# A helical minibinder for a Eubacterium 5'-nucleotidase

An isoleucine stood out at this site on the 5'-nucleotidase from Eubacterium, a hydrophobic side chain among largely polar and acidic neighbors. A 65-residue minibinder with two helices lay across it. All structures and binding outcomes described here were computed predictions, not measurements.

Target sequence: MNNYDVIIFDLDGTLSNSKEGITKSVQYALSKFGIEEPDLDKLEHFIGPPLVDELMKSYDFTREQALEGVGFYRERYKPIGIYETEIYPGTEEMLEMLKGNGKYIALATSKPLPMAEEVLKYLKIYSYFDKVMGAELKGPRQSKVDVLEALFDEMPDSITKKQCIMIGDTCFDIDGANIVGIDSIGVDYGFGDKDEMLAHGAKAIAYSATELCNMLLK

Starting binder sequence: MTEKQLKAVKEFAEEIEWHFERFMFNVKRVEKAGNPKAKHALKEIIEDFERHVKVNTKRLKEALK

Backbone model:
Amino acid sequence: MNNYDVIIFDLDGTLSNSKEGITKSVQYALSKFGIEEPDLDKLEHFIGPPLVDELMKSYDFTREQALEGVGFYRERYKPIGIYETEIYPGTEEMLEMLKGNGKYIALATSKPLPMAEEVLKYLKIYSYFDKVMGAELKGPRQSKVDVLEALFDEMPDSITKKQCIMIGDTCFDIDGANIVGIDSIGVDYGFGDKDEMLAHGAKAIAYSATELCNMLLK
Amino acid sequence: MTEKQLKAVKEFAEEIEWHFERFMFNVKRVEKAGNPKAKHALKEIIEDFERHVKVNTKRLKEALK
């Protein structure tokens, strides 16, 4: 699939395994509401979607309660959780290969932009990215679709959507790609379900960063 | 109707309006894209709005008891 000149990555579950940092910070936030969830595996569904939306969906929070929960989440995430993450095997090698083959590399994440940039710097992969887009800390840009639209507004006008492919690990990535009108590939090593991503219209599933790199350059 | 009850009705209306605006915004994005692969995203958009209406209606009914 060497016909895609622009490769757009999600962060959490796609480039890095951020389960520990995110789920522990969600657990902390829930505890402030008297909700105890000791099994971090049951909090994996928080990885991908906007936190506000997921709190309202999964715990029936009002929008005001969900915004308060985001505040508590950030109390642990900013100083601790943001560093409880690991790059997936082969990811840096993939980014180097894609860059060496003239690909435009972008990030599109529902994580707030300043935190996404800090994660990329911590993982020592920030320099591979031509453009990084994330959610706003305070503002309307929160969903994958909001982020993707903002990314397109900032990319060179010569780039067309047919040149772009979204790489993600959950159906939030596949559905977001479909709404903005770009193709997508799912990765099976994150937090989503490969059969669901295929059913939602992912062109393919990659089982490693090395395989994904080979797909994108073949 | 008490002041507390009237406040609950106003909060309900404001929450429904917020969710409806997000619903319409996402429907327009799907329409503009013209992408047949967006059917699952459209299903998710509809179910999310339905859930918010249900949850907020339950909250309002409890506040009016």
């Amino acid at each position: 699939m060497n016909n895609y000149d622009v490769i757009i990555f999600d962060l959490d579950g796609t480039l890095s395994n951020s389960k520990e940092g995110i789920t522990k910070s969600v657990q902390y936030a829930l505890s402030k509401f008297g909700i105890e969830e000791p099994d971090l595996d049951k909090l994996e569904h928080f990885i991908g979607p906007p936190l506000v939306d997921e709190l309202m969906k999964s715990y029936d929070f009002t929008r005001e309660q969900a915004l308060e929960g985001v505040g508590f989440y950030r109390e642990r995430y900013k100083p601790i959780g943001i560093y409880e993450t690991e790059i997936y095997p082969g990811t840096e090698e993939m980014l180097e290969m894609l860059k060496g083959n003239g690909k435009y590399i972008a990030l599109a994440t529902s994580k707030p932009l300043p935190m996404a940039e800090e994660v990329l710097k911590y993982l020592k992969i920030y320099s591979y990215f031509d453009k990084v887009m994330g959610a706003e800390l305070k503002g309307p840009r929160q969903s994958k679709v909001d982020v993707l639209e903002a990314l397109f507004d900032e990319m060179p006008d010569s780039i067309t959507k047919k040149q772009c492919i979204m790489i993600g690990d959950t159906c939030f990535d596949i559905d977001g790609a479909n709404i903005v009108g770009i193709d997508s590939i799912g990765v099976d090593y994150g937090f989503g379900d490969k059969d669901e991503m295929l059913a939602h219209g992912a062109k393919a599933i990659a089982y490693s960063a090395t395989e994904l790199c080979n797909m994108l350059l073949k | 109707m008490t002041e507390k009850q009237l406040k609950a009705v106003k909060e309900f209306a404001e929450e429904i309006e917020w969710h409806f605006e997000r619903f319409m915004f996402n429907v327009k994005r799907v329409e503009k894209a013209g992408n047949p692969k967006a059917k699952h995203a459209l299903k998710e958009i509809i179910e999310d709005f339905e859930r918010h209406v249900k949850v907020n209606t339950k909250r309002l009914k409890e506040a009016l008891k």

The isoleucine, Ile179, shared one patch of the target with Asp146, Glu149, Asp175 and Asn178. A second patch included Met56, Lys57, Asp60 and Arg63. Each mutant of the binder was made from, and compared with, the best design so far, called the working design.

## Both patches and their charged residues

The first mutant had histidine in place of Arg51, a residue of the binder's second helix that had rested against target Lys57. Predicted binding was far tighter, and this became the working design. His51 formed a hydrogen bond to target Asp60, while binder Trp18 gained contact with target Met56 and binder Ala33 with target Ile179. The new bond probably helped, as may the removal of a positive charge beside a lysine.

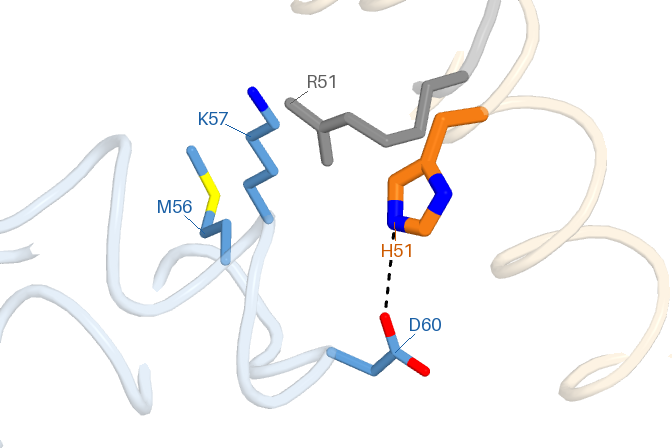
Histidine in place of Arg51 near target Met56, Lys57 and Asp60, with the old side chain gray, the new one orange and target residues blue. Here and below, any dashes link polar atoms that lie close in one sampled model; the text goes by what most predictions agree on, which may be fewer bonds.

On the first helix, glutamine in place of Trp18 was combined with serine in place of Arg29. The tryptophan had lain against target Met56 and Arg63; the arginine had touched target Val145 and formed salt bridges with Asp146 and Glu149. The prediction made this pair a heavy loser, and it was dropped. No reliable bound arrangement emerged. Losing the aromatic surface, the salt bridges or both could have been responsible.

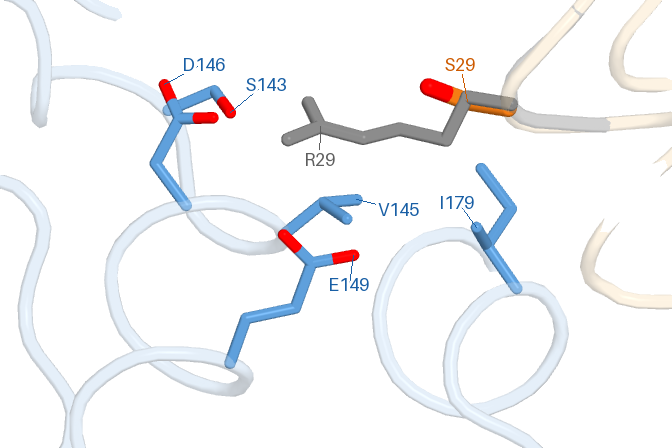
Serine in place of Arg29, laid onto the earlier design's pose, near target Val145, Asp146, Glu149 and Ile179.

Next came asparagine in place of Ala38, a second-helix residue touching target Ile179. Were the binder to take this on, the expected result would be about the same binding, so alanine stayed. Asn38 met target Asn178 and Ile179 and hydrogen-bonded to the latter's backbone, but binder Lys37 lost its backbone hydrogen bond to Asn178. Gain and loss may have cancelled.

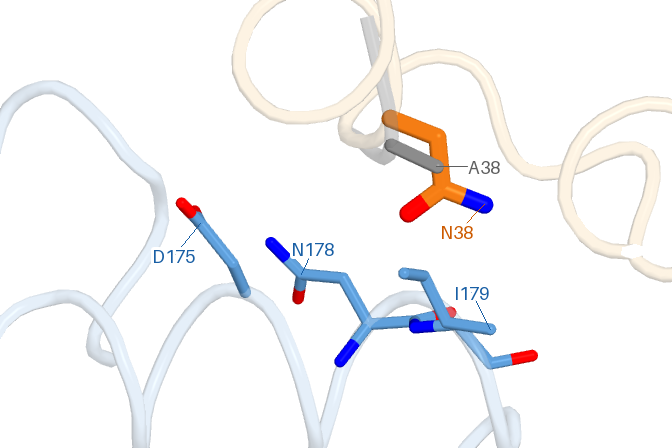
Asparagine in place of Ala38 near target Asp175, Asn178 and Ile179.

Another mutant carried phenylalanine in place of His51, the hydrogen-bond partner of target Asp60. For this mutant, modelled binding deteriorated sharply, and histidine was retained. The binder could not be placed with confidence. Phenylalanine offers a ring without hydrogen-bonding groups, which suggested that the polar nitrogens of histidine mattered here.

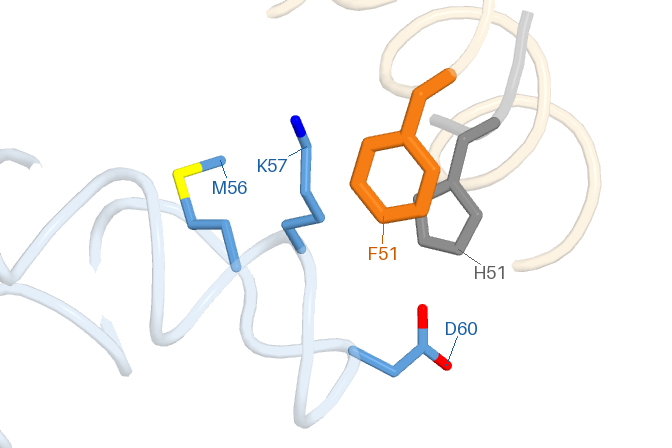
Phenylalanine in place of His51 near target Met56, Lys57 and Asp60.

Glutamine in place of Arg29 was then paired with arginine in place of Lys37. Arg29 had bridged target Asp146 and Glu149, while Lys37, early in the second helix, had touched target Asn178 and made a backbone hydrogen bond to it. Taken together, the changes were predicted to disfavor binding strongly, and neither was kept. The bound geometry was uncertain. Lost salt bridges were again a plausible cause, although Arg29 had not been changed alone.

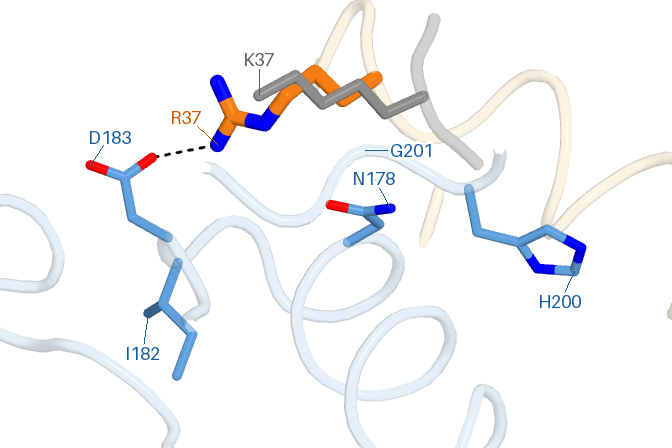
Arginine in place of Lys37 near target Asn178, Asp183 and His200.

Arginine in place of Glu15 altered a first-helix residue that had leaned on target Arg63 and formed a salt bridge with it. Computed binding was far looser than in the working design, which stood. No dependable complex was obtained, but turning an attractive pair into two neighboring positive charges probably caused repulsion.

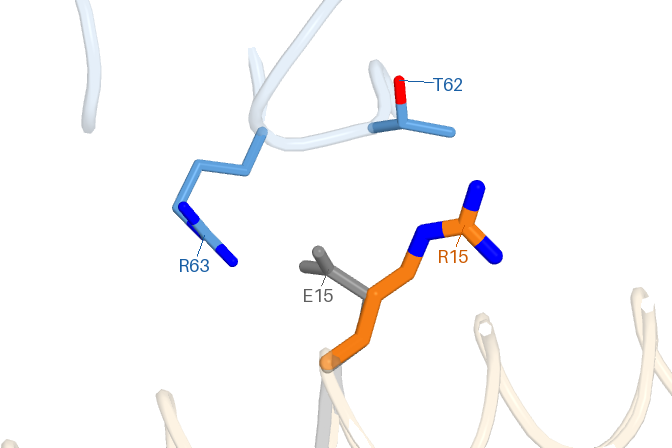
Arginine in place of Glu15, laid onto the earlier design's pose, near target Thr62 and Arg63.

## Along the binder's helices

The next mutant had tyrosine in place of Trp18 and arginine in place of Glu44. Trp18 had covered target Met56 and Arg63, whereas Glu44, on the second helix, had only grazed target Phe172 and Asp175. This pair could be called a predicted winner, and both changes entered the working design.

Tyr18 kept the tryptophan's partners, and Arg44 lay against Phe172 with a salt bridge to Asp175. Binder Asp48 gained contact with target Lys57. Binder Glu15 traded its packing and salt bridge with target Arg63 for a hydrogen bond to that residue's backbone and contact with target Thr62. A positive charge suited the acidic Asp175 and may explain the gain, but the two changes were not tested separately.

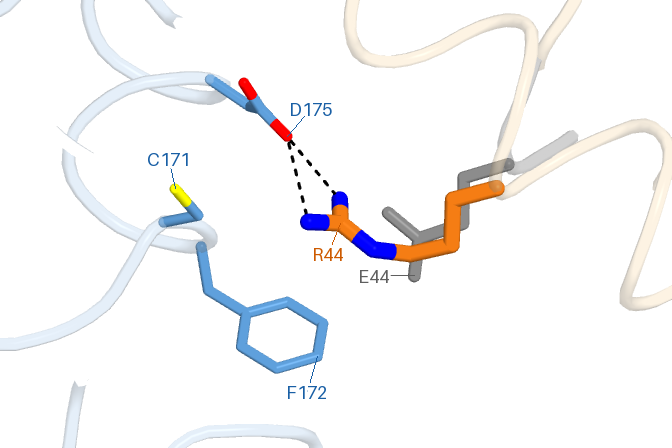
Arginine in place of Glu44 near target Cys171, Phe172 and Asp175.

Valine in place of Arg22 changed a first-helix residue that had formed a salt bridge with target Asp53. Were the binder to adopt it, a loss of binding would be expected, so arginine remained. Val22 made no lasting contact with the target, presumably because a short, uncharged side chain could neither reach nor attract the aspartate.

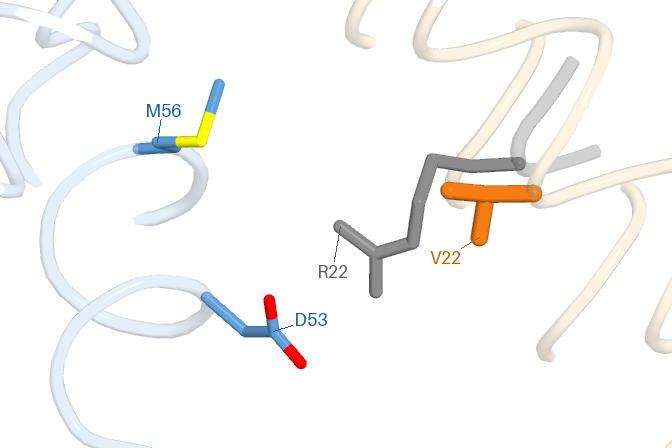
Valine in place of Arg22 near target Asp53 and Met56.

Isoleucine in place of Ala13 concerned a first-helix position with no consistent target contact. For this mutant, predicted binding improved, and it became the working design. Ile13 had no regular partner on the target either, but binder Glu11, Arg29 and Arg44 gained packing against target Thr62, Ile179 and Asp175, respectively. The effect may have been indirect; contacts at position 13 did not explain it.

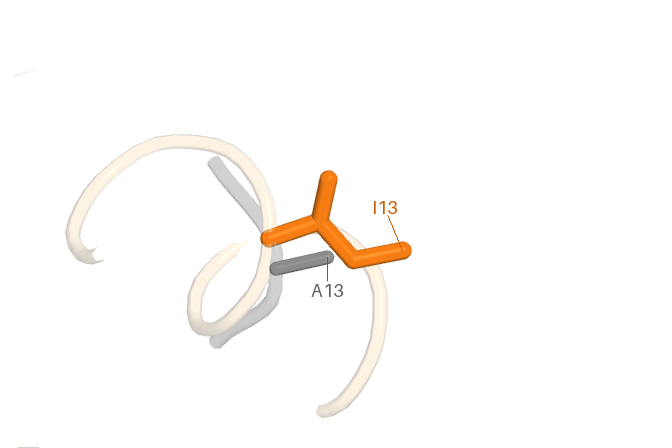
Isoleucine in place of Ala13, with no target residue near enough to be drawn.

## The turn beside target Asn178 and Ile179

Glutamine in place of Lys37 revisited the residue lying against target Asn178. Taken on its own, the change appeared neutral in the prediction, and lysine stayed. Gln37 lost the packing but preserved the backbone hydrogen bond, suggesting that the side chain contributed little.

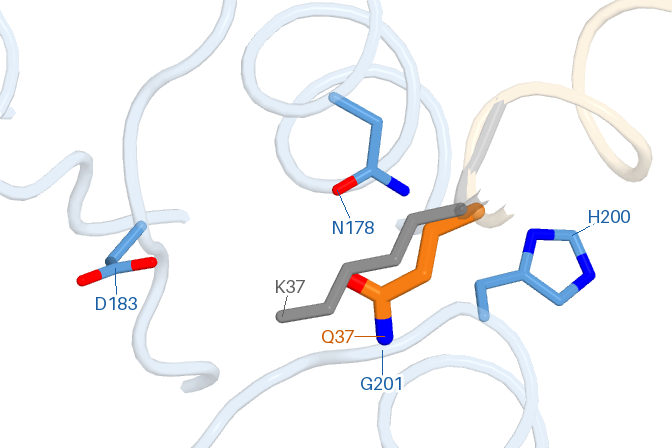
Glutamine in place of Lys37 near target Asn178, Asp183 and His200.

Lysine in place of Ala38 followed, where the alanine now only brushed target Asn178 and Ile179. Modelled binding was far looser, and the change was discarded. No trustworthy placement of the binder was found. Since asparagine had been tolerated earlier, lysine's greater length or its charge was the likely difficulty.

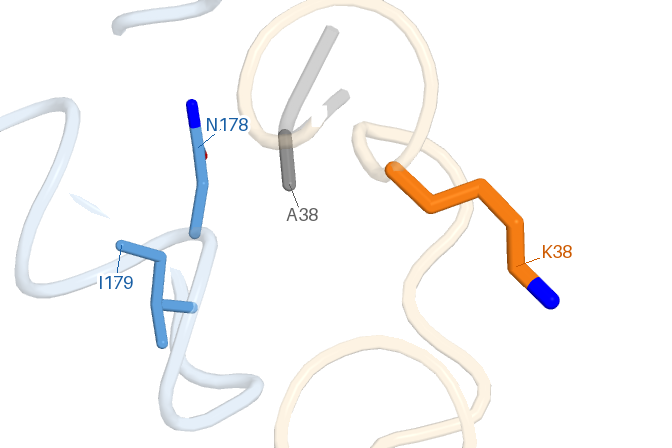
Lysine in place of Ala38 near target Asn178 and Ile179.

Leucine in place of Val30 enlarged a residue late in the first helix that had sat against target Ile179. The prediction marked it a loser by a wide margin, and valine was kept. Leu30 still touched Ile179, while binder Glu11 lost contact with target Thr62. The longer side chain may have shifted the binder, although these contacts hardly explained so large a loss.

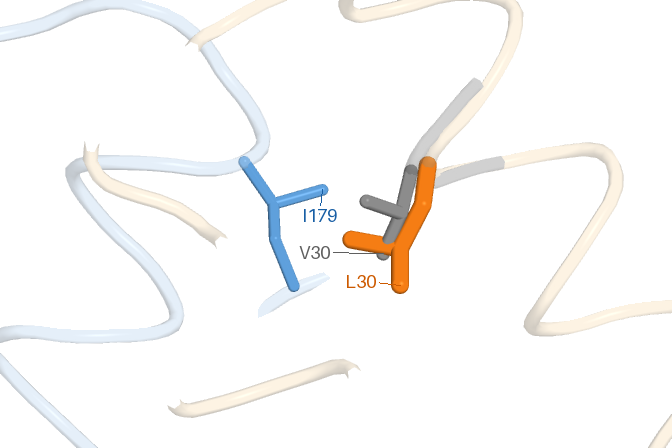
Leucine in place of Val30 beside target Ile179.

## The margins of the interface

Serine in place of Phe25 came with serine in place of Lys37. Phe25, on the first helix, had skimmed target Asp146, and Lys37 had met target Asn178. Were the binder to take on both, predicted binding would weaken, so neither was carried forward. Ser37 preserved the contacts with Asn178, but Ser25 had no stable partner, and binder Arg29 lost touch with target Ile179. Given the earlier tolerance of glutamine at position 37, removing the phenylalanine was the likelier cause, though it was not isolated.

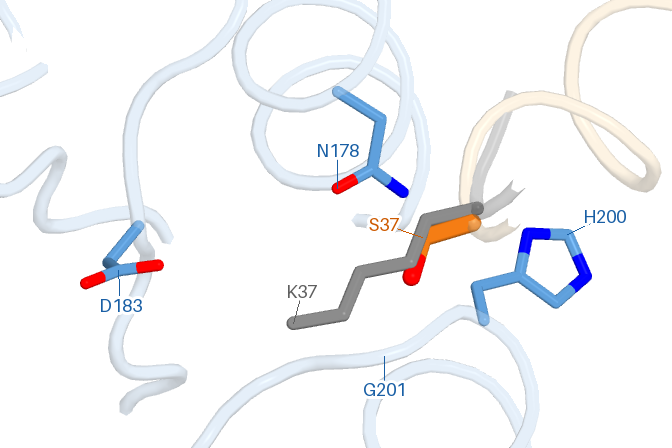
Serine in place of Lys37 near target Asn178, Asp183 and His200.

Lysine in place of Glu11 was combined with glutamate in place of His52. Glu11 had touched target Thr62, and His52, on the second helix, had rested on target Met56 and Lys57. For this mutant, computed binding deteriorated, and the working design stood.

Lys11 scarcely reached target Glu64, and Glu52 kept only Met56. Binder Tyr18 lost Met56, binder Arg59 gained Thr62, and binder Glu15 returned to its salt bridge with target Arg63, giving up Thr62 and the backbone hydrogen bond. Poorer packing around Met56 and Lys57 may have mattered, but either change could have caused the loss.

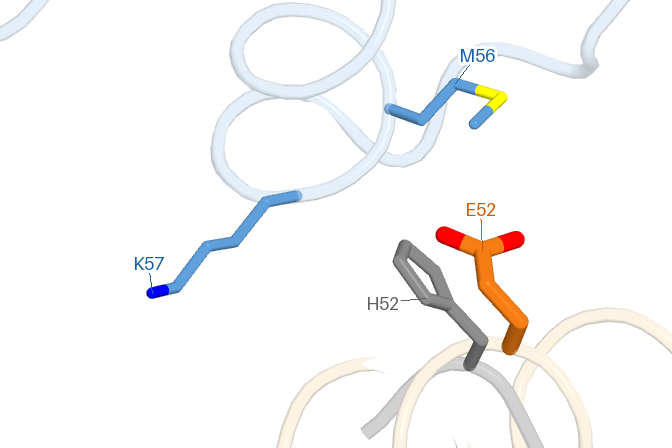
Glutamate in place of His52 near target Met56 and Lys57.

Alanine in place of Lys37 cut the side chain beside target Asn178 to a methyl group. By itself, this appeared to leave predicted binding about the same, and lysine was retained. Ala37 kept both the packing and the backbone hydrogen bond, so neither seemed to need a long or charged side chain.

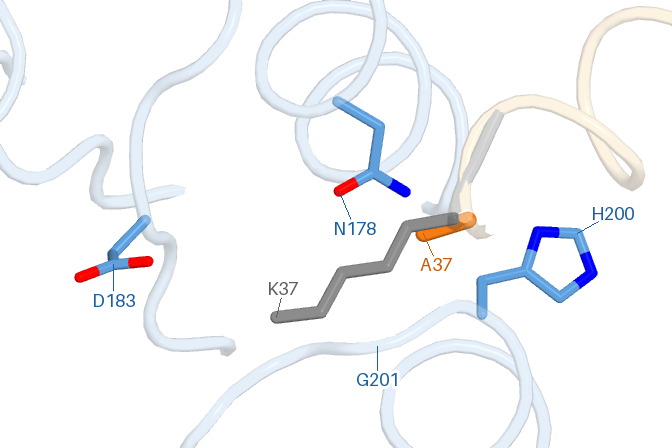
Alanine in place of Lys37 near target Asn178, Asp183 and His200.

## The whole interface

The best design overall had isoleucine in place of Ala13, tyrosine in place of Trp18, arginine in place of Glu44 and histidine in place of Arg51. It was predicted to bind far better than the start, with a confidently modelled interface.

Final binder sequence: MTEKQLKAVKEFIEEIEYHFERFMFNVKRVEKAGNPKAKHALKRIIEDFEHHVKVNTKRLKEALK

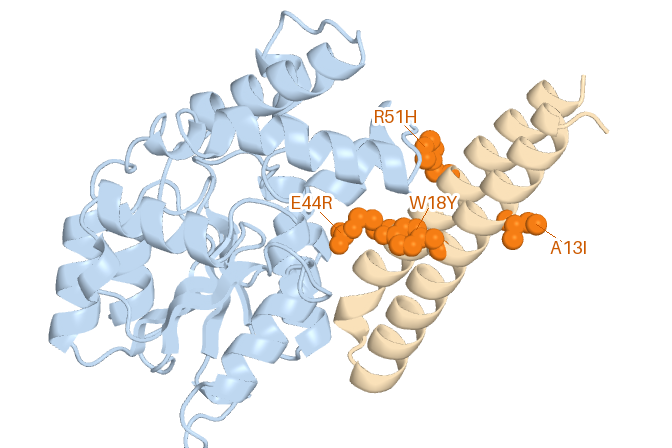
The final complex, with the target pale blue, the binder pale orange and side chains that differ from the start as orange spheres.

Around target Met56, the predictions favored an aromatic residue at binder position 18 and a histidine at 51 that could hydrogen-bond to target Asp60. They also favored matched charges: binder Glu15 near target Arg63, and binder Arg22 against target Asp53. Support for binder Arg29 against target Asp146 and Glu149, for binder Arg44 against target Asp175, and for keeping binder Glu11, Phe25, His52 and the ring at 18 came only from paired changes.

Around target Ile179, they favored compact binder residues, valine at 30 and alanine or asparagine at 38. Position 37 bonded through its backbone and accepted several side chains, while isoleucine at 13 helped without steady target contact. The single changes to avoid were arginine at 15, valine at 22, leucine at 30, lysine at 38 and phenylalanine at 51, each of which removed a polar partner or added bulk beside the target's isoleucine.